# Substitutions in a minibinder against a CheY-like receiver domain

The target is a CheY chemotaxis protein or CheY-like receiver domain from Bacteroidota, possibly one domain of a larger protein.

Target sequence: MELKILIVEDNFIIQMFLEETLANMGHSVLGSVDTGNDTLSFIETNRPNMIFLDIGLSGSMTGIELADTIKKNYNIPFIFLTANSDRPTLEKAKKTQPLHIISKPIDEDRLKEEVGAALEKLRKQDISNPNA

Starting 69-residue minibinder: MSRNEKRLRLLRNLKAAAKTEEGRELFERLGRIAEADTSDATYRLIRRAVLAYVKDNLTEEESDRIRKQ

Predicted structure:
């Protein structure tokens, strides 16, 4: 299955790393945005099938609020990225039902493992995928 | 802030954090390239250069400090 990925991250080095590594794995990075509002606009105009989502987004919409909106309105699978979130924040994040929560810093081998696991979960949920 | 303004800010921060003259020269050169050409192809070259530098030269703590800029 080829992923069509939206990256939502306001740290530009992490954004660059995700873009390069996911592309080298053979997935399509449709775009990268750094705010919740830009994320919702992107989803409305494009069709990502996976979102990488920083819990710690700055601005008017938090990463958890954004995840809740994505779950309720678009049902697109997503993976959270987190640096050092407190316990209540992590509990709220888990309630949005991400495929995974990945701790920063993220290396290439760990990203490959986590994406592989995410694809397996999606394969079990959607056996009709035409690219499988 | 535009994507190219963010790129230039990142390159200035990396230049300031560089420990060697070679690193500082790299980021100065990448900055000039980014100012002259905003194409996606040029961005991908800059991205690869930045990522190679970070992998070889910065600890995780140093990378975190730069992310705050």
């Amino acid at each position: 299955m080829e992923l069509k990925i939206l990256i939502v991250e306001d740290n530009f080095i992490i954004q660059m790393f995700l873009e390069e590594t996911l592309a080298n794995m053979g997935h399509s990075v449709l775009g990268s945005v750094d705010t919740g509002n830009d994320t919702l606009s992107f989803i409305e105009t494009n069709r990502p099938n996976m979102i990488f989502l920083d819990i710690g987004l700055s601005g008017s919409m938090t990463g958890i609020e954004l995840a809740d909106t994505i779950k309720k309105n678009y049902n697109i699978p997503f993976i959270f990225l987190t640096a050092n979130s407190d316990r209540p924040t992590l509990e709220k994040a888990k309630k949005t039902q991400p495929l995974h929560i990945i701790s920063k810093p993220i290396d290439e081998d760990r990203l490959k493992e986590e994406v592989g696991a995410a694809l397996e979960k999606l394969r079990k949920q959607d056996i009709s995928n035409p690219n499988a | 802030m535009s994507r190219n303004e963010k790129r230039l800010r990142l390159l200035r921060n990396l230049k300031a954090a560089a420990k060697t003259e070679e690193g500082r020269e790299l980021f100065e050169r990448l900055g000039r390239i980014a100012e002259a050409d905003t194409s996606d192809a040029t961005y991908r070259l800059i991205r690869r250069a930045v990522l190679a530098y970070v992998k070889d030269n910065l600890t995780e703590e140093e990378s975190d400090r730069i992310r705050k800029q």

The target's site is mostly helical, with a hydrophobic patch (Phe12, Ile13, Met16, Phe17) beside polar Gln15 and acidic Glu19 and Glu20. Loops add Asn11, Asp34 and Pro105. The binder faces this surface with helices 1, 3 and 4.

Every structure and outcome here is computed, and none is measured. Each candidate is made from and compared with the parent sequence, meaning the best design so far. All substitutions are in the binder.

## Candidate 1

Problem: Arg48, in helix 3, lies against the target's Glu20 and forms a salt bridge with it. What does p.Arg48Asn do?

Solution: Predicted affinity falls. Asn48 only grazes Glu20, probably because the short, neutral amide supplies neither arginine's reach nor its charge.

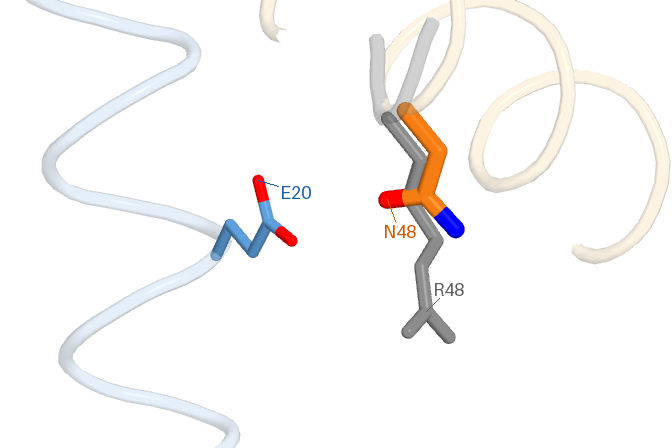
The p.Arg48Asn substitution beside target Glu20, with the old side chain gray, the new one orange and the target blue. Only one of the repeated predictions is pictured each time, with dashes for its possible hydrogen bonds; the text follows the consensus of the predictions, so the two can differ.

## Candidate 2

Problem: Arg7 (helix 1) rests against target Phe12, and Glu60 (helix 4) against target Pro105. How does p.Arg7Leu + p.Glu60Asp fare?

Solution: It comes out far ahead in the prediction and becomes the parent sequence. Leu7 stays on Phe12, now joined by the binder's Arg3, Lys6 and Tyr43, while Asp60 makes no lasting contact. Nonpolar leucine plausibly suits the aromatic ring better, though neither substitution is tested alone.

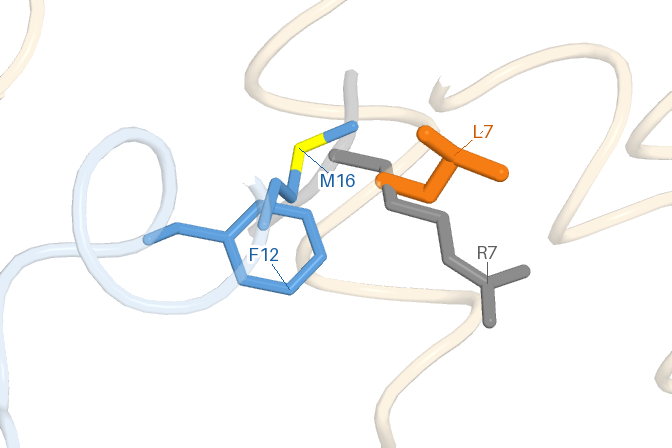
The p.Arg7Leu substitution with target Phe12 and Met16.

## Candidate 3

Problem: In helix 3, Arg47 lies across target Met16, Glu19 and Glu20, forming salt bridges with the glutamates. Arg48 also pairs with Glu20. What follows from p.Arg47Ala + p.Arg48Gln?

Solution: Predicted affinity decreases sharply. Ala47 touches Met16 and Glu20, and Gln48 hydrogen-bonds to Glu20, but binder Tyr43 no longer nestles against Glu19. A new salt bridge from binder Arg44 to Glu20 apparently cannot replace the lost charges.

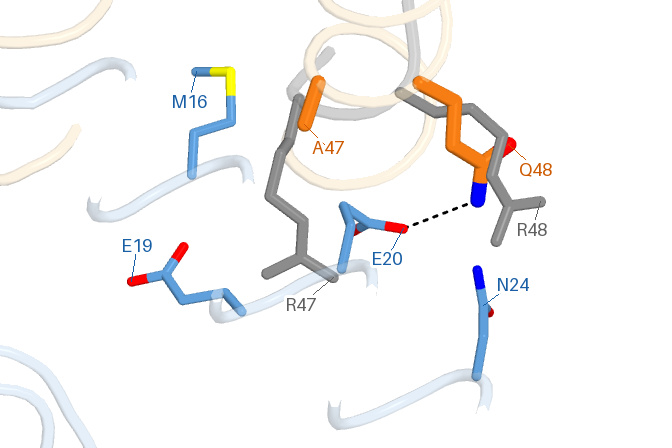
The p.Arg47Ala + p.Arg48Gln pair with target Met16, Glu19, Glu20 and Asn24.

## Candidate 4

Problem: Arg47 both covers target Met16 and pairs with Glu19 and Glu20. What happens with p.Arg47Tyr?

Solution: Predicted affinity falls steeply, and the binder cannot be placed reliably on the target. Its contacts are therefore unknown, although a rigid, neutral ring seems a poor substitute for a flexible cation beside glutamates.

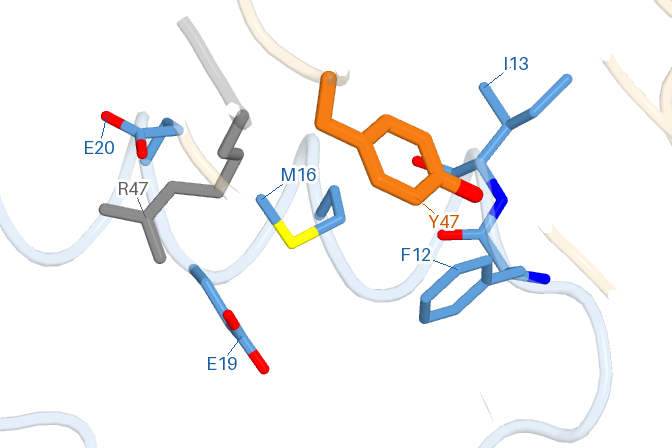
The p.Arg47Tyr substitution with target Phe12, Ile13, Met16, Glu19 and Glu20.

## Candidate 5

Problem: Val50 (helix 3) contacts target Met16, and Ile66 (helix 4) contacts target Ile13. Where does p.Val50Ala + p.Ile66Ser rank?

Solution: It comes out far behind in the prediction. Ala50 scarcely reaches Met16, and Ser66 has no consistent partner. Reduced hydrophobic burial is the likely cause, with each substitution's share unresolved.

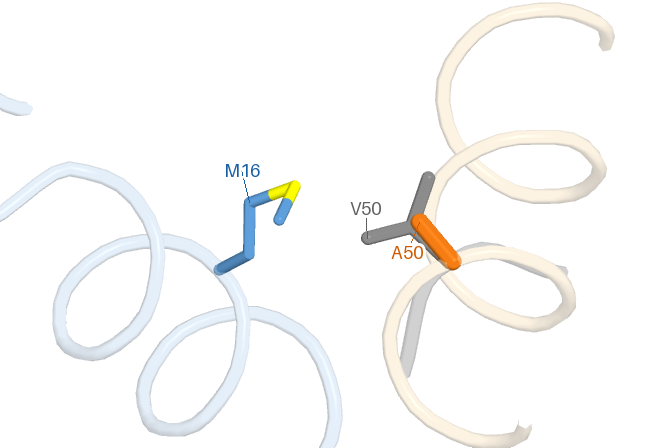
The p.Val50Ala substitution with target Met16.

## Candidate 6

Problem: Arg3, in helix 1, leans on target Phe12. What is the effect of p.Arg3Tyr?

Solution: Predicted affinity decreases. Tyr3 keeps the Phe12 contact and hydrogen-bonds to target Glu19, but binder Tyr43 loses touch with Phe12. The new ring may compete with Tyr43 for the same surface.

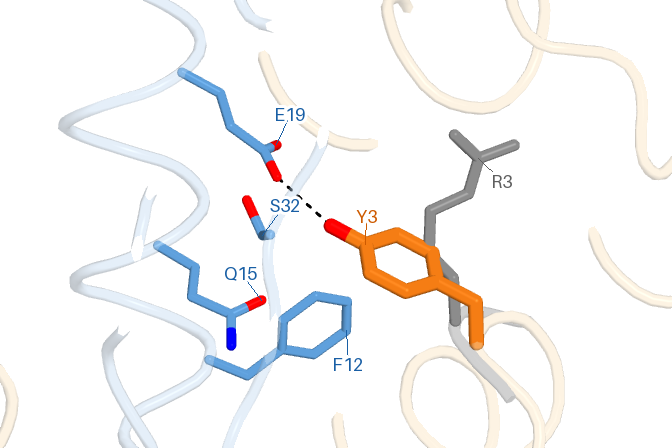
The p.Arg3Tyr substitution with target Phe12, Gln15, Glu19 and Ser32.

## Candidate 7

Problem: Tyr43, in helix 3, sits against target Phe12 and Glu19 and hydrogen-bonds to the latter. Arg47 spans Met16, Glu19 and Glu20. How does p.Tyr43Ile + p.Arg47His compare?

Solution: There is a large fall in predicted affinity. Ile43 makes no persistent contact, while His47 touches Met16 and hydrogen-bonds to Glu20 without salt bridges. Binder Val50 leaves Met16, and binder Arg3 gains a hydrogen bond to target Gln15. Both replacements lose Glu19, so both may contribute.

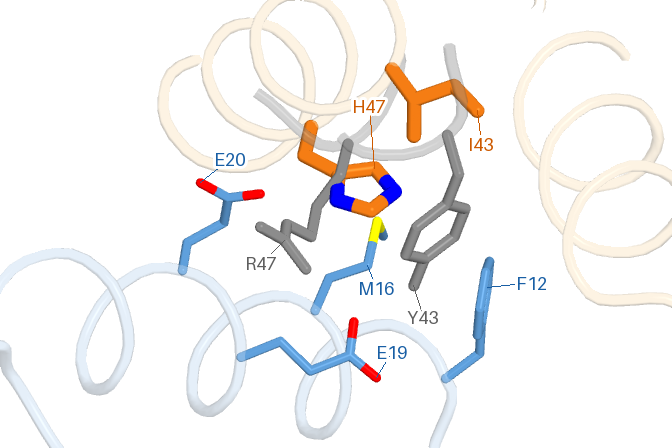
The p.Tyr43Ile + p.Arg47His pair with target Phe12, Met16, Glu19 and Glu20.

## Candidate 8

Problem: Arg47 engages target Met16, Glu19 and Glu20. What does p.Arg47Ala do alone?

Solution: Predicted affinity falls. Ala47 retains only Met16, binder Tyr43 loses its packing against Glu19, and binder Arg44 pairs with Glu20. The missing salt bridges at position 47 probably account for the cost. It is smaller than in candidate 3, suggesting that keeping Arg48 helps.

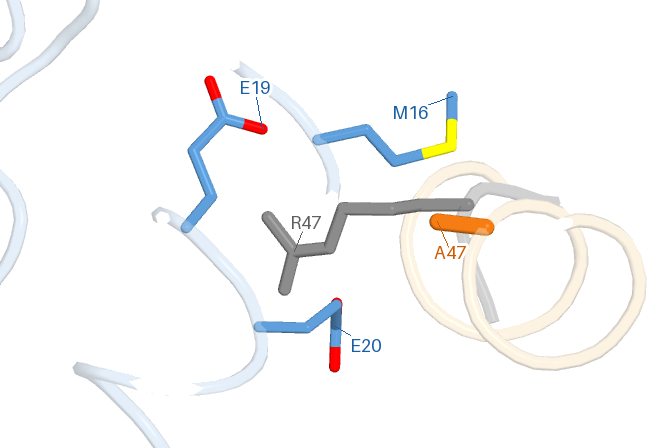
The p.Arg47Ala substitution with target Met16, Glu19 and Glu20.

## Candidate 9

Problem: Tyr43 reaches target Phe12 and Glu19. What results from p.Tyr43Val?

Solution: The candidate lands far behind in the prediction. Val43 holds no stable contact, and binder Val50 loses target Met16. Binder Arg3 gains polar links to Gln15 and Glu19, as does Arg44 to Glu20. These apparently cannot compensate for a side chain too short to fill tyrosine's place.

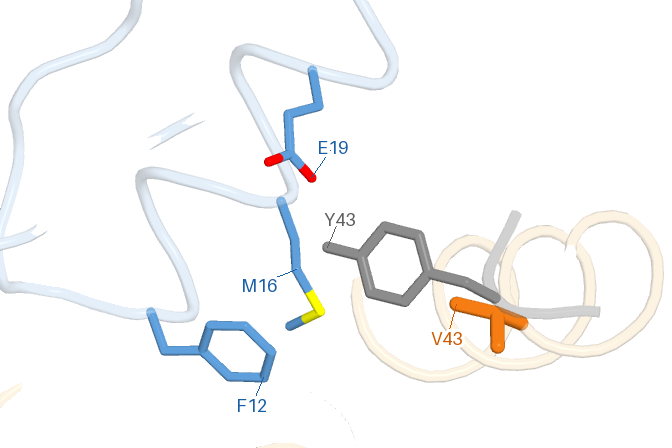
The p.Tyr43Val substitution with target Phe12, Met16 and Glu19.

## Candidate 10

Problem: Tyr43 offers a ring to target Phe12 and a hydrogen bond to Glu19. How does p.Tyr43Gly fare?

Solution: Predicted affinity decreases greatly, and the modelled arrangement is too uncertain to assign contacts. Glycine removes the side chain and may also destabilize helix 3.

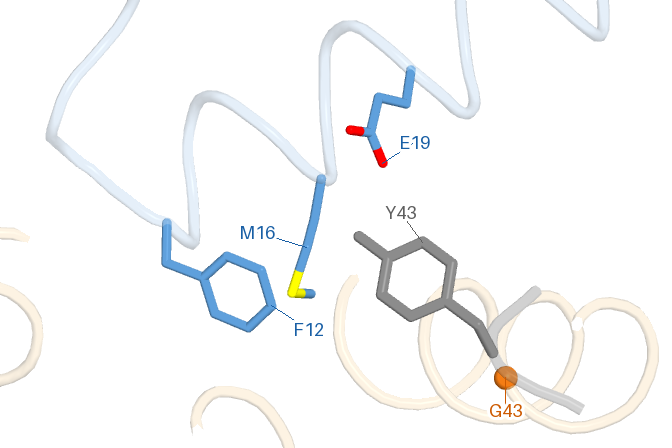
The p.Tyr43Gly substitution with target Phe12, Met16 and Glu19.

## Candidate 11

Problem: Leu10, in helix 1, nestles among target Phe12, Ile13 and Met16, while Arg47 meets Met16 and the glutamates. What does p.Leu10Asp + p.Arg47Met do?

Solution: Predicted affinity falls, and the binder shifts. Asp10 keeps only Phe12, and Met47 touches Met16 and Glu19 without salt bridges. Binder Arg3 and Lys6 leave Phe12, with Lys6 moving to target Gln15 and Ser32 as binder Arg9 takes over its bridge to Asp34. Adding charge at the hydrophobic patch and removing it near the glutamates could each be costly.

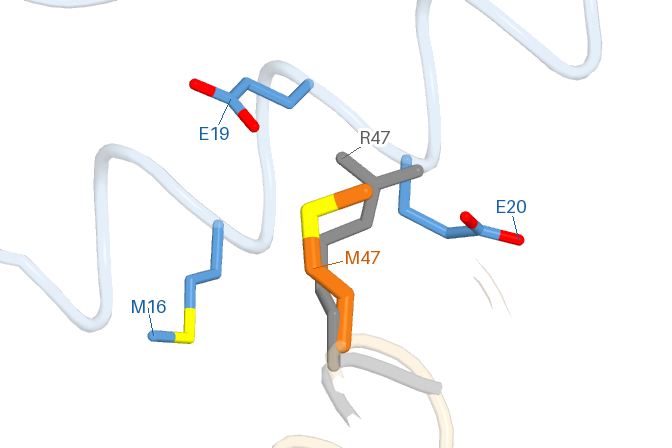
The p.Arg47Met substitution with target Met16, Glu19 and Glu20.

## Candidate 12

Problem: Lys6, in helix 1, touches target Phe12 and forms a salt bridge with Asp34. Tyr43 contacts Phe12 and Glu19. Where does p.Lys6His + p.Tyr43Leu rank?

Solution: It finishes far behind in the prediction, with no dependable placement to explain why. The result resembles those of earlier Tyr43 replacements, but His6 may contribute too.

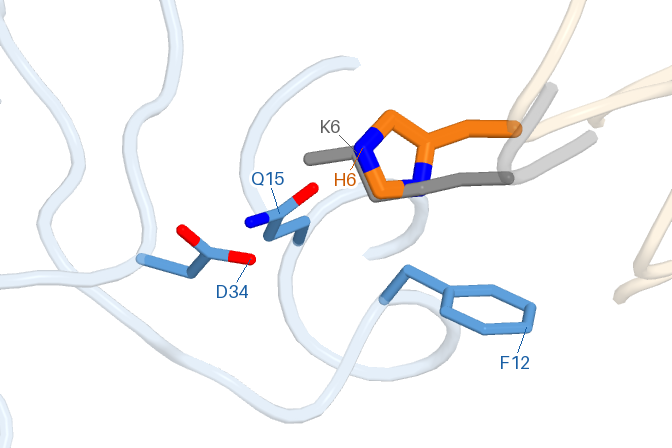
The p.Lys6His substitution with target Phe12, Gln15 and Asp34.

## Candidate 13

Problem: Lys6 contacts target Phe12 and Asp34, and Arg67, in helix 4, rests against target Asn11. What follows from p.Lys6Trp + p.Arg67Ala?

Solution: Predicted affinity is essentially unchanged, so the parent sequence stays. Trp6 keeps Phe12 but loses the Asp34 salt bridge. Ala67 meets target Ile13, and binder Asp64 hydrogen-bonds to Asn11. The loss and the gains may cancel.

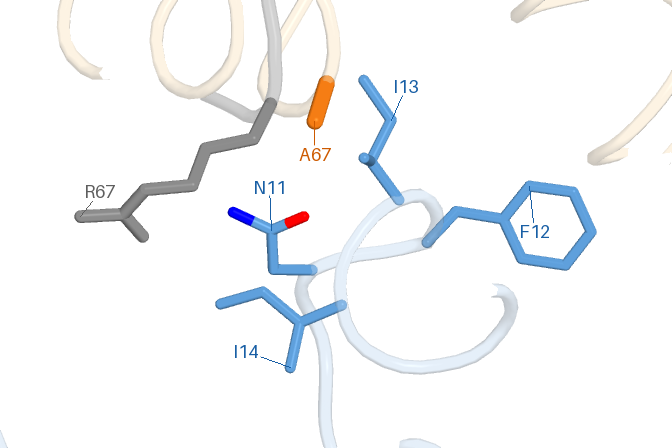
The p.Arg67Ala substitution with target Asn11, Phe12, Ile13 and Ile14.

## Candidate 14

Problem: Leu7 touches target Phe12, and Leu10 touches Phe12, Ile13 and Met16. How does p.Leu7Ile + p.Leu10Trp compare?

Solution: The pair comes out behind in the prediction. Ile7 adds Met16 while Trp10 gives it up. Elsewhere in the binder, Arg3 loses Phe12 and Val50 loses Met16. Both replacements are hydrophobic, so shape probably matters here as well.

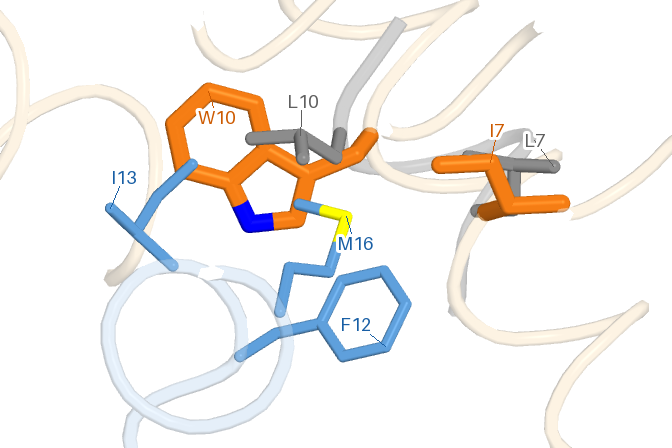
The p.Leu7Ile + p.Leu10Trp pair with target Phe12, Ile13 and Met16.

## Candidate 15

Problem: Tyr43 lies against target Phe12 and hydrogen-bonds to Glu19. What is the effect of p.Tyr43Trp?

Solution: Predicted affinity decreases, though less than with valine or glycine. Trp43 contacts Phe12 and Met16 but not Glu19, and binder Arg3 leaves Phe12. An aromatic ring seems to preserve part of tyrosine's role.

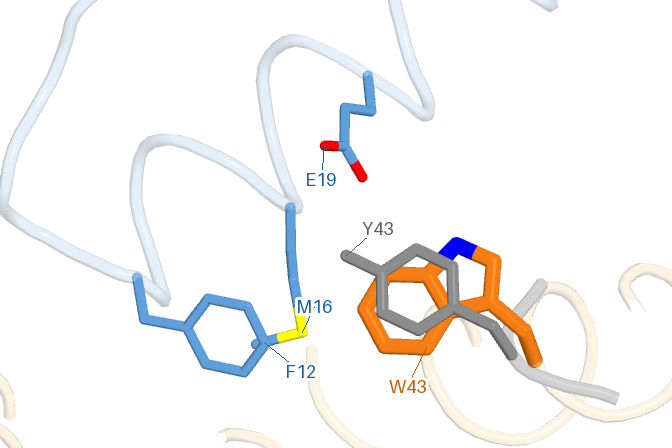
The p.Tyr43Trp substitution with target Phe12, Met16 and Glu19.

## Candidate 16

Problem: Arg47 runs past target Met16 to pair with Glu19 and Glu20. What happens with p.Arg47Trp?

Solution: Predicted affinity falls sharply, and no trustworthy binding geometry emerges. As with tyrosine, the cost exceeds that of alanine, suggesting that a bulky ring adds a steric penalty to the lost charge.

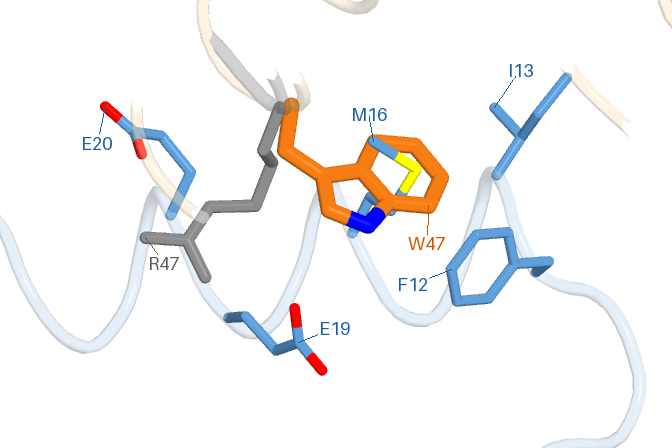
The p.Arg47Trp variant laid onto the parent's pose, with target Phe12, Ile13, Met16, Glu19 and Glu20.

## Candidate 17

Problem: Leu7 contacts target Phe12, and Arg67 contacts target Asn11. How does p.Leu7Pro + p.Arg67Leu fare?

Solution: The prediction puts it far behind. Pro7 still touches Phe12 and Leu67 reaches target Ile13, but binder Arg3 and Tyr43 lose Phe12. Proline may distort helix 1, although its effect cannot be separated from that of Leu67.

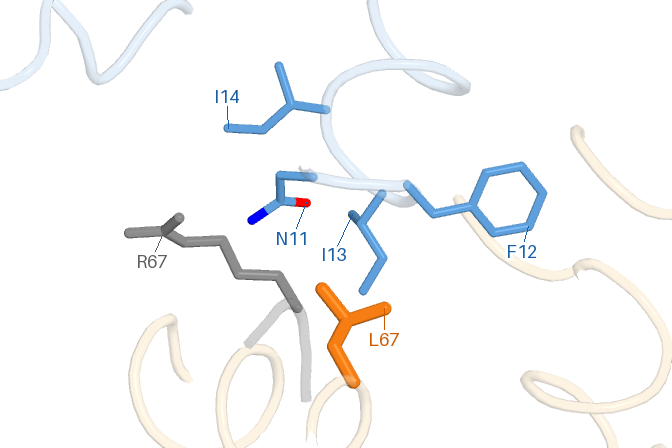
The p.Arg67Leu substitution with target Asn11, Phe12, Ile13 and Ile14.

## Candidate 18

Problem: Ser63, in helix 4, just brushes target Ile13. What does p.Ser63Ala do?

Solution: Predicted affinity holds about level, and the substitution is not kept. Ala63 likewise only skims Ile13, so the hydroxyl probably matters little.

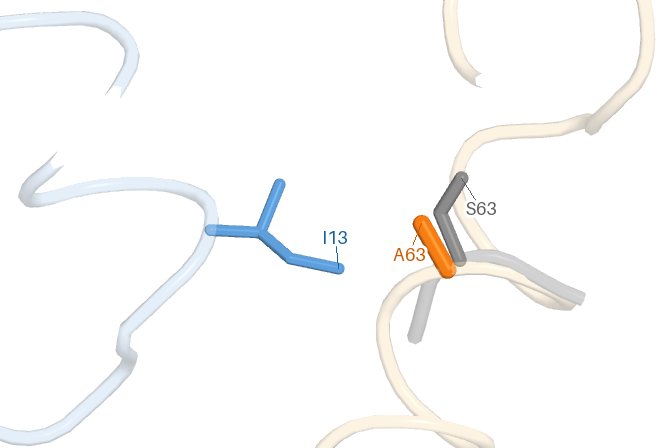
The p.Ser63Ala substitution with target Ile13.

## Candidate 19

Problem: Arg67 lies against target Asn11. What does p.Arg67Ala do alone?

Solution: Predicted affinity rises, and this becomes the parent sequence. Ala67 and binder Val54 settle against target Ile13, binder Asp60 meets Pro105, and binder Asp64 hydrogen-bonds to Asn11. The small side chain may let helix 4 sit closer. The comparison also suggests that p.Lys6Trp offsets this gain in candidate 13.

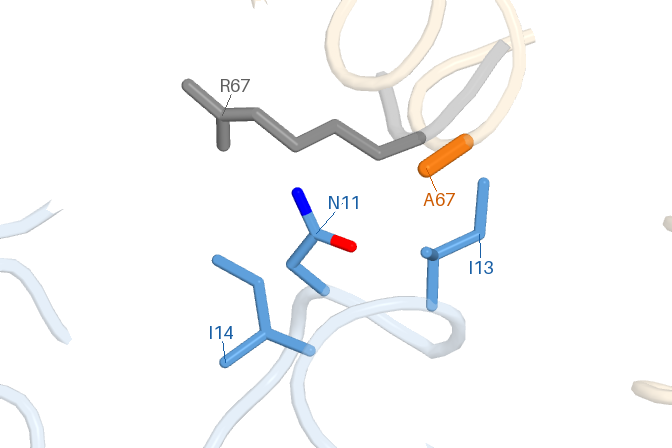
The p.Arg67Ala substitution with target Asn11, Ile13 and Ile14.

## What the target wants from a binder

The best design is candidate 19, which carries p.Arg7Leu + p.Glu60Asp + p.Arg67Ala. It comes out far ahead of the start in the prediction, with a confidently modelled interface.

Final sequence: MSRNEKLLRLLRNLKAAAKTEEGRELFERLGRIAEADTSDATYRLIRRAVLAYVKDNLTDEESDRIAKQ

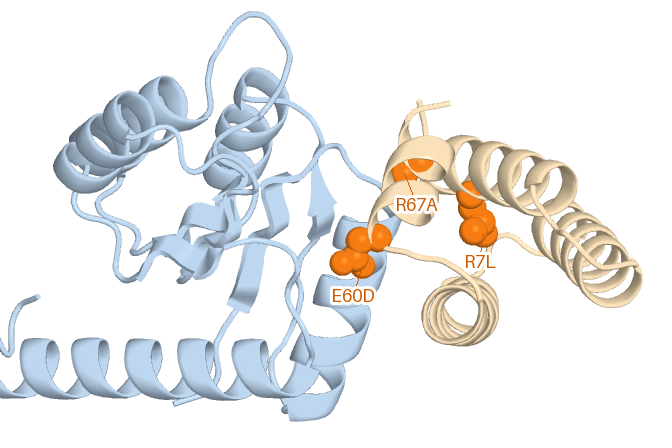
The whole final complex, with the target pale blue, the binder pale orange and side chains that differ from the start as orange spheres.

The predictions favor well-fitted nonpolar side chains over the target's hydrophobic patch. Binder Leu7 and Leu10 cover Phe12, Leu10, Val50 and Leu51 surround Met16, and Val54 and a small Ala67 join Leu10 at Ile13. Of these, only Ala67 is tested alone, and Leu51 and Val54 are never varied.

At the acidic border, they favor long, positive side chains, with binder Arg47 facing Glu19 and Glu20, Arg48 facing Glu20, and Lys6 facing Asp34. Binder Tyr43 links the two regions, setting its ring against Phe12 while hydrogen-bonding to Glu19.

The predictions argue against replacing Tyr43, especially with a small side chain, and against neutral residues at 47 or 48, above all bulky rings at 47. Tyrosine at 3 is also disfavored. On the less direct evidence of paired substitutions, so are proline at 7, aspartate or tryptophan at 10, and smaller side chains at 50 and 66.